Researcher: The target is an antibiotic biosynthesis monooxygenase family protein from Streptosporangiales, or possibly one domain of it. Its sequence: MIAVTRFTVPAEEAESFTGQARSVLTALETMPGHDGGRLARAMDDQDLWLMITEWEGAGFYRRALSNFEVRMAILPLMTYMINEPGAYEPV

The starting nanobody, numbered sequentially rather than by an antibody scheme: DVQLVESGGGVVQPGGSLRLSCVASGYTVGANGVGWYRQAPGKEREKVAHIFPFGLTEYADSAKGRFTISRDESKNTVYLQMNSLRPEDTAAYYCRALVQSLRRFYWGQGTLVTVSS

Predicted starting complex, target first:
């Protein structure tokens, strides 16, 4: 299972955002079923960012999002989140 | 066109109250996150409060317990109720929204708040 979240981040906020996003990846790393995670910036749009994580299944991902430490780490990022589908099944 | 318009700023004595309004056009406040920011002369702009589409609110430490962010979807408006105002709250106050359909932040023009004796 693949989770993708995209963000719009003004350039002057990028340093703070990067630190906050890495904290989310660190918190998710400790969760059962976690198989990887990356933070990336779009090459053609410097305000566009992507977080991609991989999970053994959708249930593991949903339980990870319910964890208090994970939820607290995500909260600062929510102002930048693009509202779109983010859960994907590999084909 | 997306537009945010702040109002409700003014001059008030320490301990007083003001309510700021941010009226949106070109998007729906219920579908987008909206935040209040302020900038004092010679200072960097700082977040004061934020309200998310699902109603969760977030405050800067300097605002907690004194300021309340709320919204009225029927008027397409976000409010900042500021109580127990102090001279250090003197600043230009701006609202900002992430407009999801455009994937872009928009700012209002600002409204001036002056807290002095």

Where is the site?

Modeller: It spans target residues Leu75 to Glu84, a helical stretch running into a loop, plus Arg6, Thr8, Pro10 and Glu13. All structures and binding effects here are computed, with no assay behind them.

Researcher: In the binder's CDR3, Leu98 packs against target Tyr80, and Phe105 against Thr8, Pro10 and Tyr80. Predict the consequence of Leu98→Ile with Phe105→Ile.

Modeller: Probably weaker engagement. No reliable pose emerges. Isoleucine may cover this patch less well, but either mutation could be responsible.

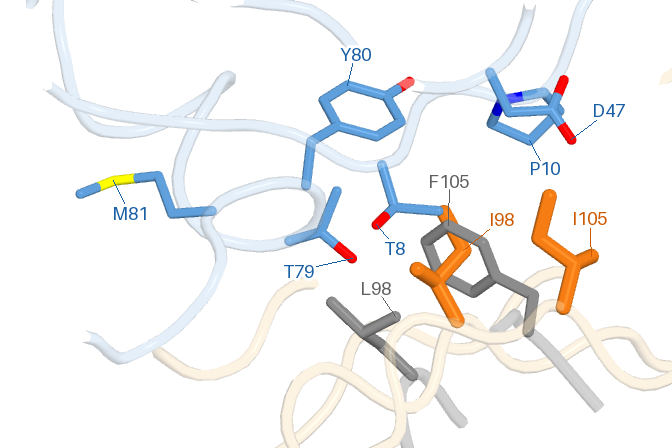
Leu98→Ile and Phe105→Ile near target Thr8, Pro10 and Tyr80, with old side chains gray, new ones orange and target residues blue. The close-ups each come from a single predicted structure, whose polar contacts are dashed; the description keeps to bonds found in a majority of the models.

Researcher: Is Leu98→Phe alone, against that same Tyr80, worse at binding than the incumbent, our best design so far?

Modeller: Yes, it is predicted to be worse, and its placement is uncertain. A rigid ring may not fit where leucine does.

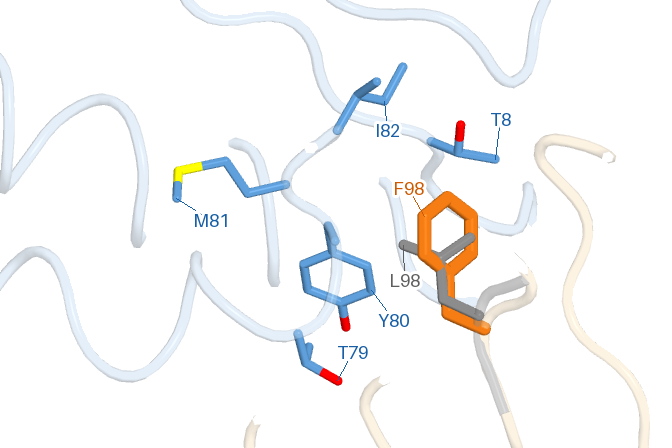
Leu98→Phe near target Thr8 and Tyr80.

Researcher: CDR3's Arg96 forms a salt bridge with target Glu13. Gln100 hydrogen-bonds to the target backbone at Met81 and Asn83, and rests on Ile82 and Asn83. Would Arg96→Leu with Gln100→Ile destabilise the complex?

Modeller: Yes, likely so. The mutant has no dependable pose. Neither hydrocarbon side chain can make those polar bonds, though their effects can't be separated here.

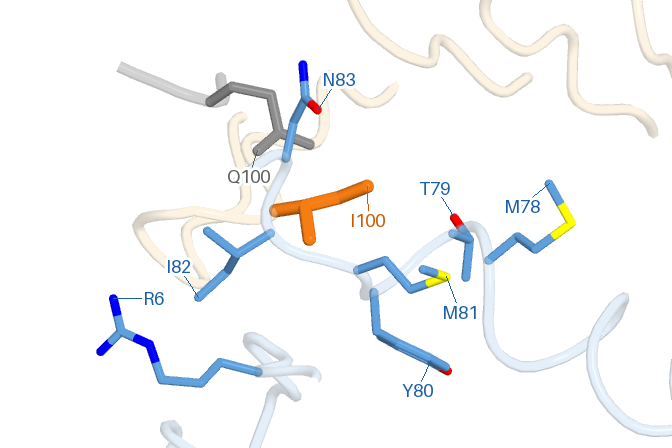
Gln100→Ile, laid onto the earlier pose, near target Met81, Ile82 and Asn83.

Researcher: Glu58, in CDR2, just grazes target Leu75. If the incumbent acquires Glu58→Asp, which way does binding move?

Modeller: Upward, most likely, making this the new incumbent. Asp58 packs against Leu75, and binder Asn32 gains a hydrogen bond to the target's Thr79 backbone. The shorter side chain may let the binder settle more snugly.

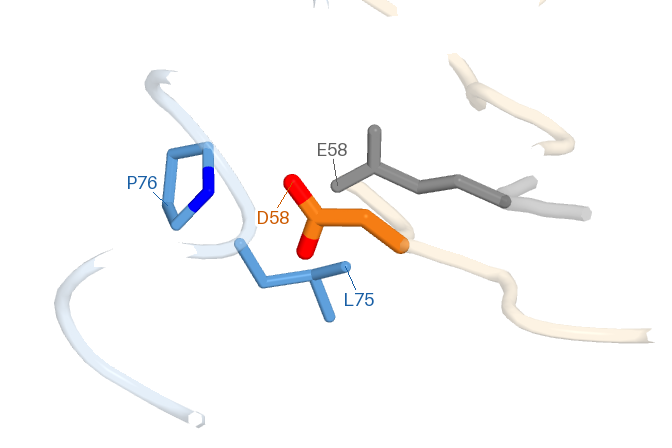
Glu58→Asp beside target Leu75 and Pro76.

Researcher: Leu98 now touches target Thr8 as well as Tyr80. Can Leu98→Trp be regarded as beneficial?

Modeller: No, it is predicted to be highly detrimental. No convincing pose remains. As with phenylalanine, the aromatic bulk may be too much for the space.

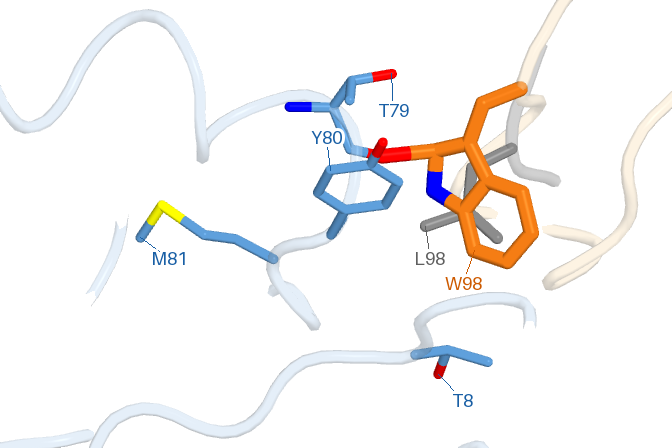
Leu98→Trp near target Thr8 and Tyr80.

Researcher: Binder Phe105 still lies across target Thr8, Pro10 and Tyr80. Does Phe105→Thr reduce affinity?

Modeller: Yes, predicted affinity falls sharply, and the binder can't be placed with confidence. Small, polar threonine presumably cannot replace a broad nonpolar ring against proline and tyrosine.

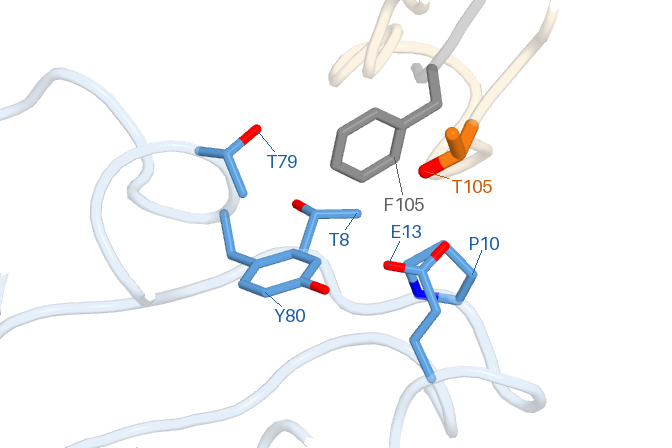
Phe105→Thr near target Thr8, Pro10 and Tyr80.

Researcher: What is your prediction for Leu98→Arg, at the contact with target Thr8 and Tyr80?

Modeller: Probably weaker engagement. Arg98 hydrogen-bonds to Thr8 and to the target backbone at Tyr80 and Met81, while binder Arg96 gains a bond to Thr79. But binder Asn32 loses its hold on Met78 and Thr79. The new bonds apparently don't repay that loss and leucine's missing packing.

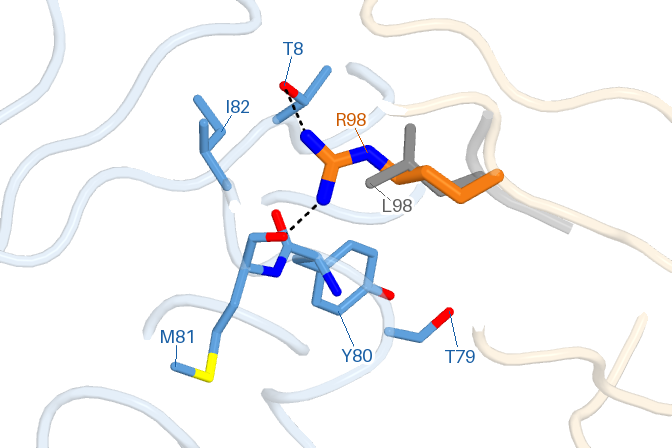
Leu98→Arg near target Thr8, Tyr80 and Met81.

Researcher: CDR1's Asn32 hydrogen-bonds to the target backbone at Met78, Thr79 and Met81, and packs on Thr79. CDR2's Leu56 lies against target Leu75 and Met78. Is Asn32→Tyr with Leu56→Phe worse than the incumbent?

Modeller: Yes, far worse in the prediction, with no credible pose. The rings could crowd the helix, and Asn32's amide is gone, but neither mutation can be singled out.

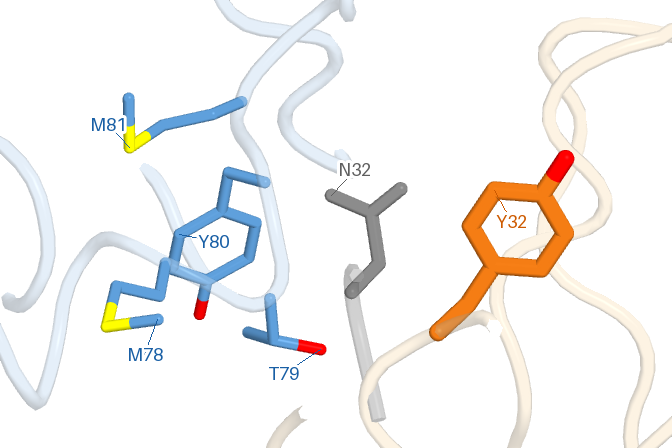
Asn32→Tyr, laid onto the earlier pose, near target Met78, Thr79 and Met81.

Researcher: In CDR1, Ala31 only brushes target Met78, and Val34 makes no lasting contact. Would you expect Ala31→Ser with Val34→Thr to destabilise the complex?

Modeller: No, it is likely stabilised, and both mutations join the incumbent. Neither new residue touches the target consistently. Binder His50 gains a hydrogen bond to target Thr79, while Asn32 lets go of Met78 and Thr79. The loop may shift, but the contacts don't clearly explain the gain or say which mutation matters.

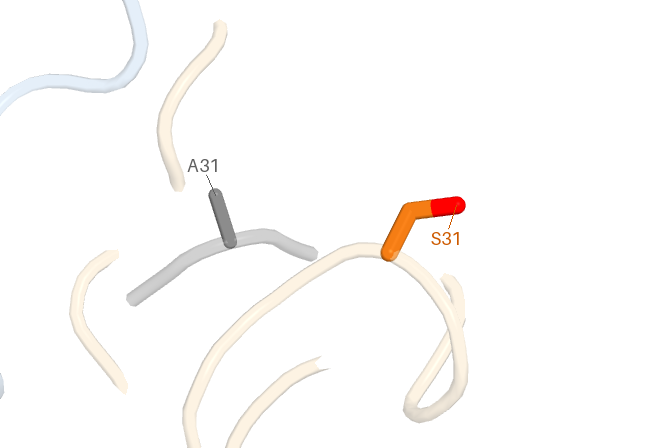
Ala31→Ser, with the old binder laid onto the new pose and no target residue close enough to draw.

Researcher: Leu98 and Phe105 still share target Thr8 and Tyr80, with Phe105 also on Pro10. Suppose the incumbent acquires Leu98→Lys and Phe105→Ile. Where does binding go?

Modeller: Steeply downward, most likely. The pose becomes unreliable. Adding a charge while removing a ring plausibly spoils this nonpolar contact, though the blame can't be divided.

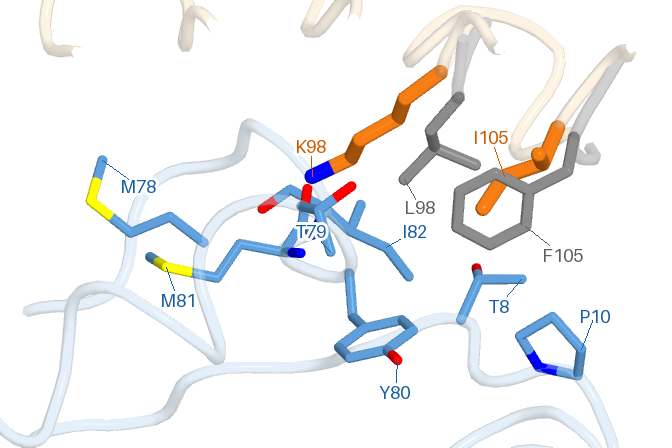
Leu98→Lys and Phe105→Ile, laid onto the earlier pose, near target Thr8, Pro10 and Tyr80.

Researcher: CDR2's His50 packs on and hydrogen-bonds to target Thr79. CDR3's Arg103 rests on target Ile82 and pairs with Glu84, but sits near the like-charged Arg6. Is His50→Gln with Arg103→Tyr beneficial?

Modeller: No, it is predicted to be very detrimental, leaving no trustworthy pose. Tyrosine would remove the repulsion but also the salt bridge, which may matter more. Gln50 could contribute too.

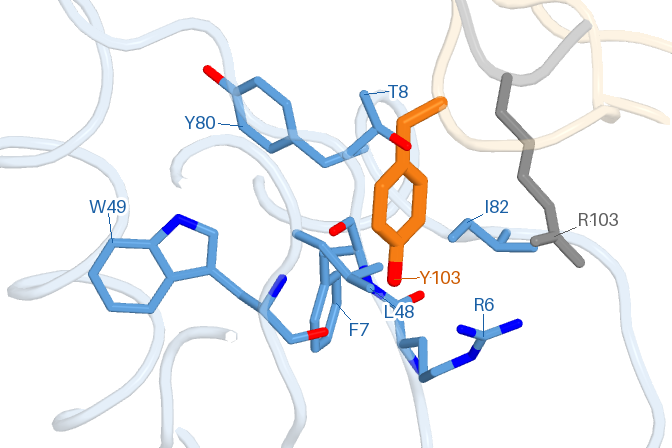
Arg103→Tyr, laid onto the earlier pose, near target Arg6 and Ile82.

Researcher: Does Leu98→Glu, replacing the leucine on target Thr8 and Tyr80, reduce affinity?

Modeller: Yes, it lowers the predicted affinity. Glu98 instead touches and hydrogen-bonds to target Thr79, which Phe105 now also contacts. Binder Arg103 loses both Ile82 and its salt bridge to Glu84. Either charge at position 98 seems to disturb contacts elsewhere.

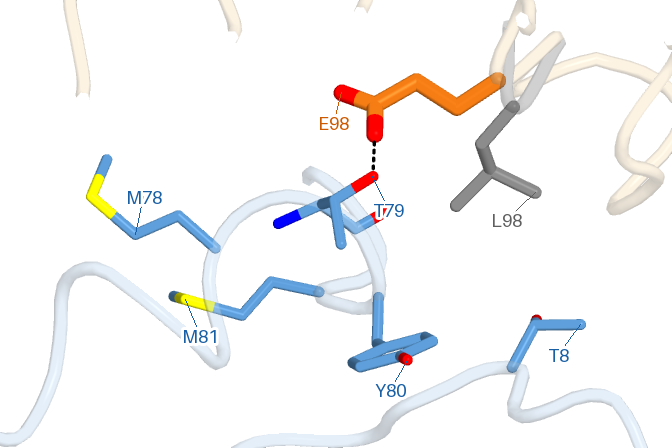
Leu98→Glu near target Thr8, Thr79 and Tyr80.

Researcher: Binder Arg96 still pairs with target Glu13. Predict the consequence of Arg96→Leu by itself.

Modeller: Probably much weaker engagement, with no well-defined pose. This isolates position 96 and suggests that the salt bridge is an important anchor.

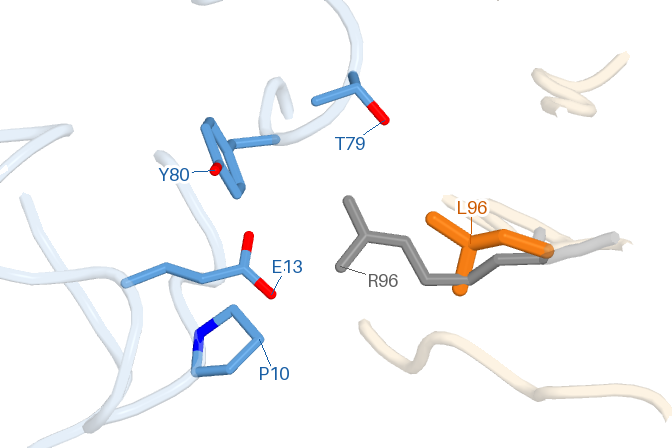
Arg96→Leu, laid onto the earlier pose, near target Glu13 and Thr79.

Researcher: Gln100 holds the target loop from Met81 to Asn83, and Phe105 covers Thr8, Pro10 and Tyr80. Is the mutant with Gln100→Ser and Phe105→His worse than the incumbent?

Modeller: Yes, it is modelled as worse. Ser100 keeps the packing and the Asn83 backbone bond, but not the bond to Met81. His105 keeps phenylalanine's partners and adds a bond to the Thr8 backbone. Binder Ser31 gains a backbone bond to target Asn83, and Leu98 touches Met81, but the His50–Thr79 bond and Arg103–Glu84 salt bridge vanish. The losses seem to outweigh the gains, whichever mutation causes them.

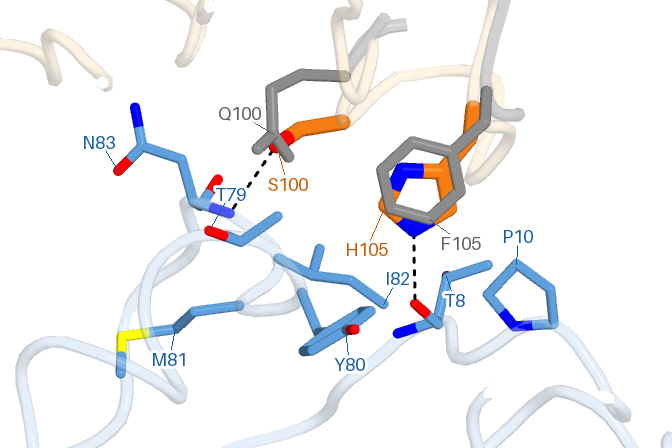
Gln100→Ser and Phe105→His near target Thr8, Pro10, Tyr80, Met81 and Asn83.

Researcher: CDR1's Thr28 has no persistent contact with the target. Would Thr28→Ser destabilise the complex?

Modeller: No, the complex is likely stabilised, so this becomes the incumbent. Ser28 makes no persistent contact either, and the contacts offer no explanation.

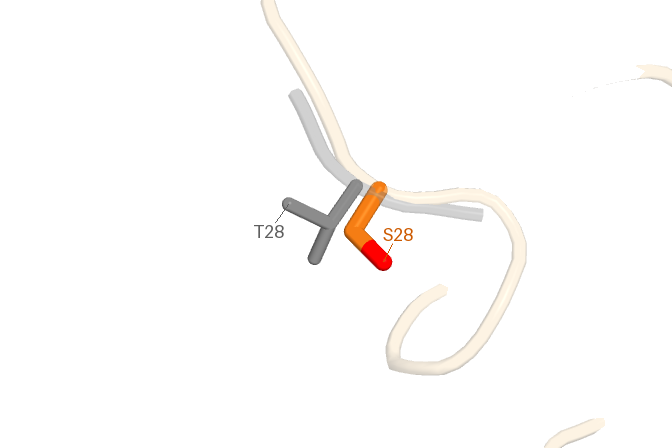
Thr28→Ser, with no target residue close enough to draw.

Researcher: Binder His50 still packs on and hydrogen-bonds to target Thr79. If the incumbent takes on His50→Asn, which way does binding move?

Modeller: Upward, most likely, and the mutation is kept. Asn50 hardly touches Thr79, and binder Arg96 now supplies a hydrogen bond to it. The smaller side chain may make room for that arrangement.

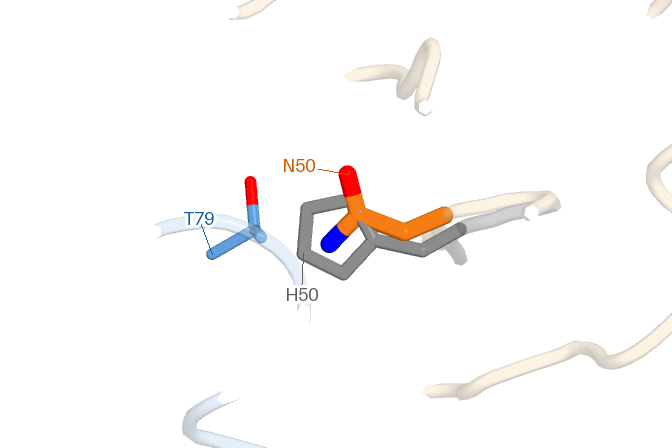
His50→Asn beside target Thr79.

Researcher: Which design is best overall?

Modeller: The one carrying Thr28→Ser, Ala31→Ser, Val34→Thr, His50→Asn and Glu58→Asp. It is predicted to bind far better than the starting nanobody, with a confidently modelled interface. Its sequence: DVQLVESGGGVVQPGGSLRLSCVASGYSVGSNGTGWYRQAPGKEREKVANIFPFGLTDYADSAKGRFTISRDESKNTVYLQMNSLRPEDTAAYYCRALVQSLRRFYWGQGTLVTVSS

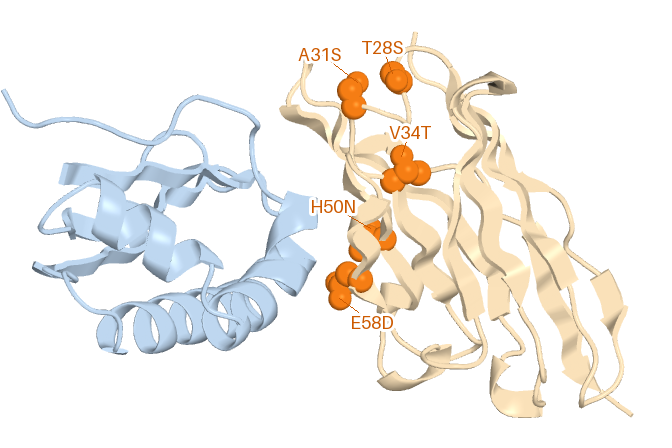
The final complex, with the target pale blue, the binder pale orange and side chains that differ from the start as orange spheres.

Researcher: So what does this target want from a binder?

Modeller: The predictions favor leaving the CDR3 contacts intact. That means Arg96's positive charge for target Glu13, a medium-sized aliphatic Leu98 on Thr8 and Tyr80, and Phe105's nonpolar ring over Thr8, Pro10 and Tyr80. Gln100's amide for the target loop backbone and Arg103's charge for Glu84 also look worth keeping, though each is changed only alongside another mutation.

In CDR2, they favor nonpolar Phe52 and Leu56 against the target helix around Met78, a short Asp58 by Leu75, and a small, polar Asn50 near Thr79. Conservative CDR1 changes also help the predictions, for unclear reasons. They disfavor rings or charges at binder position 98, leucine at 96, threonine at 105, and new hydrogen bonds bought at the cost of established packing or salt bridges.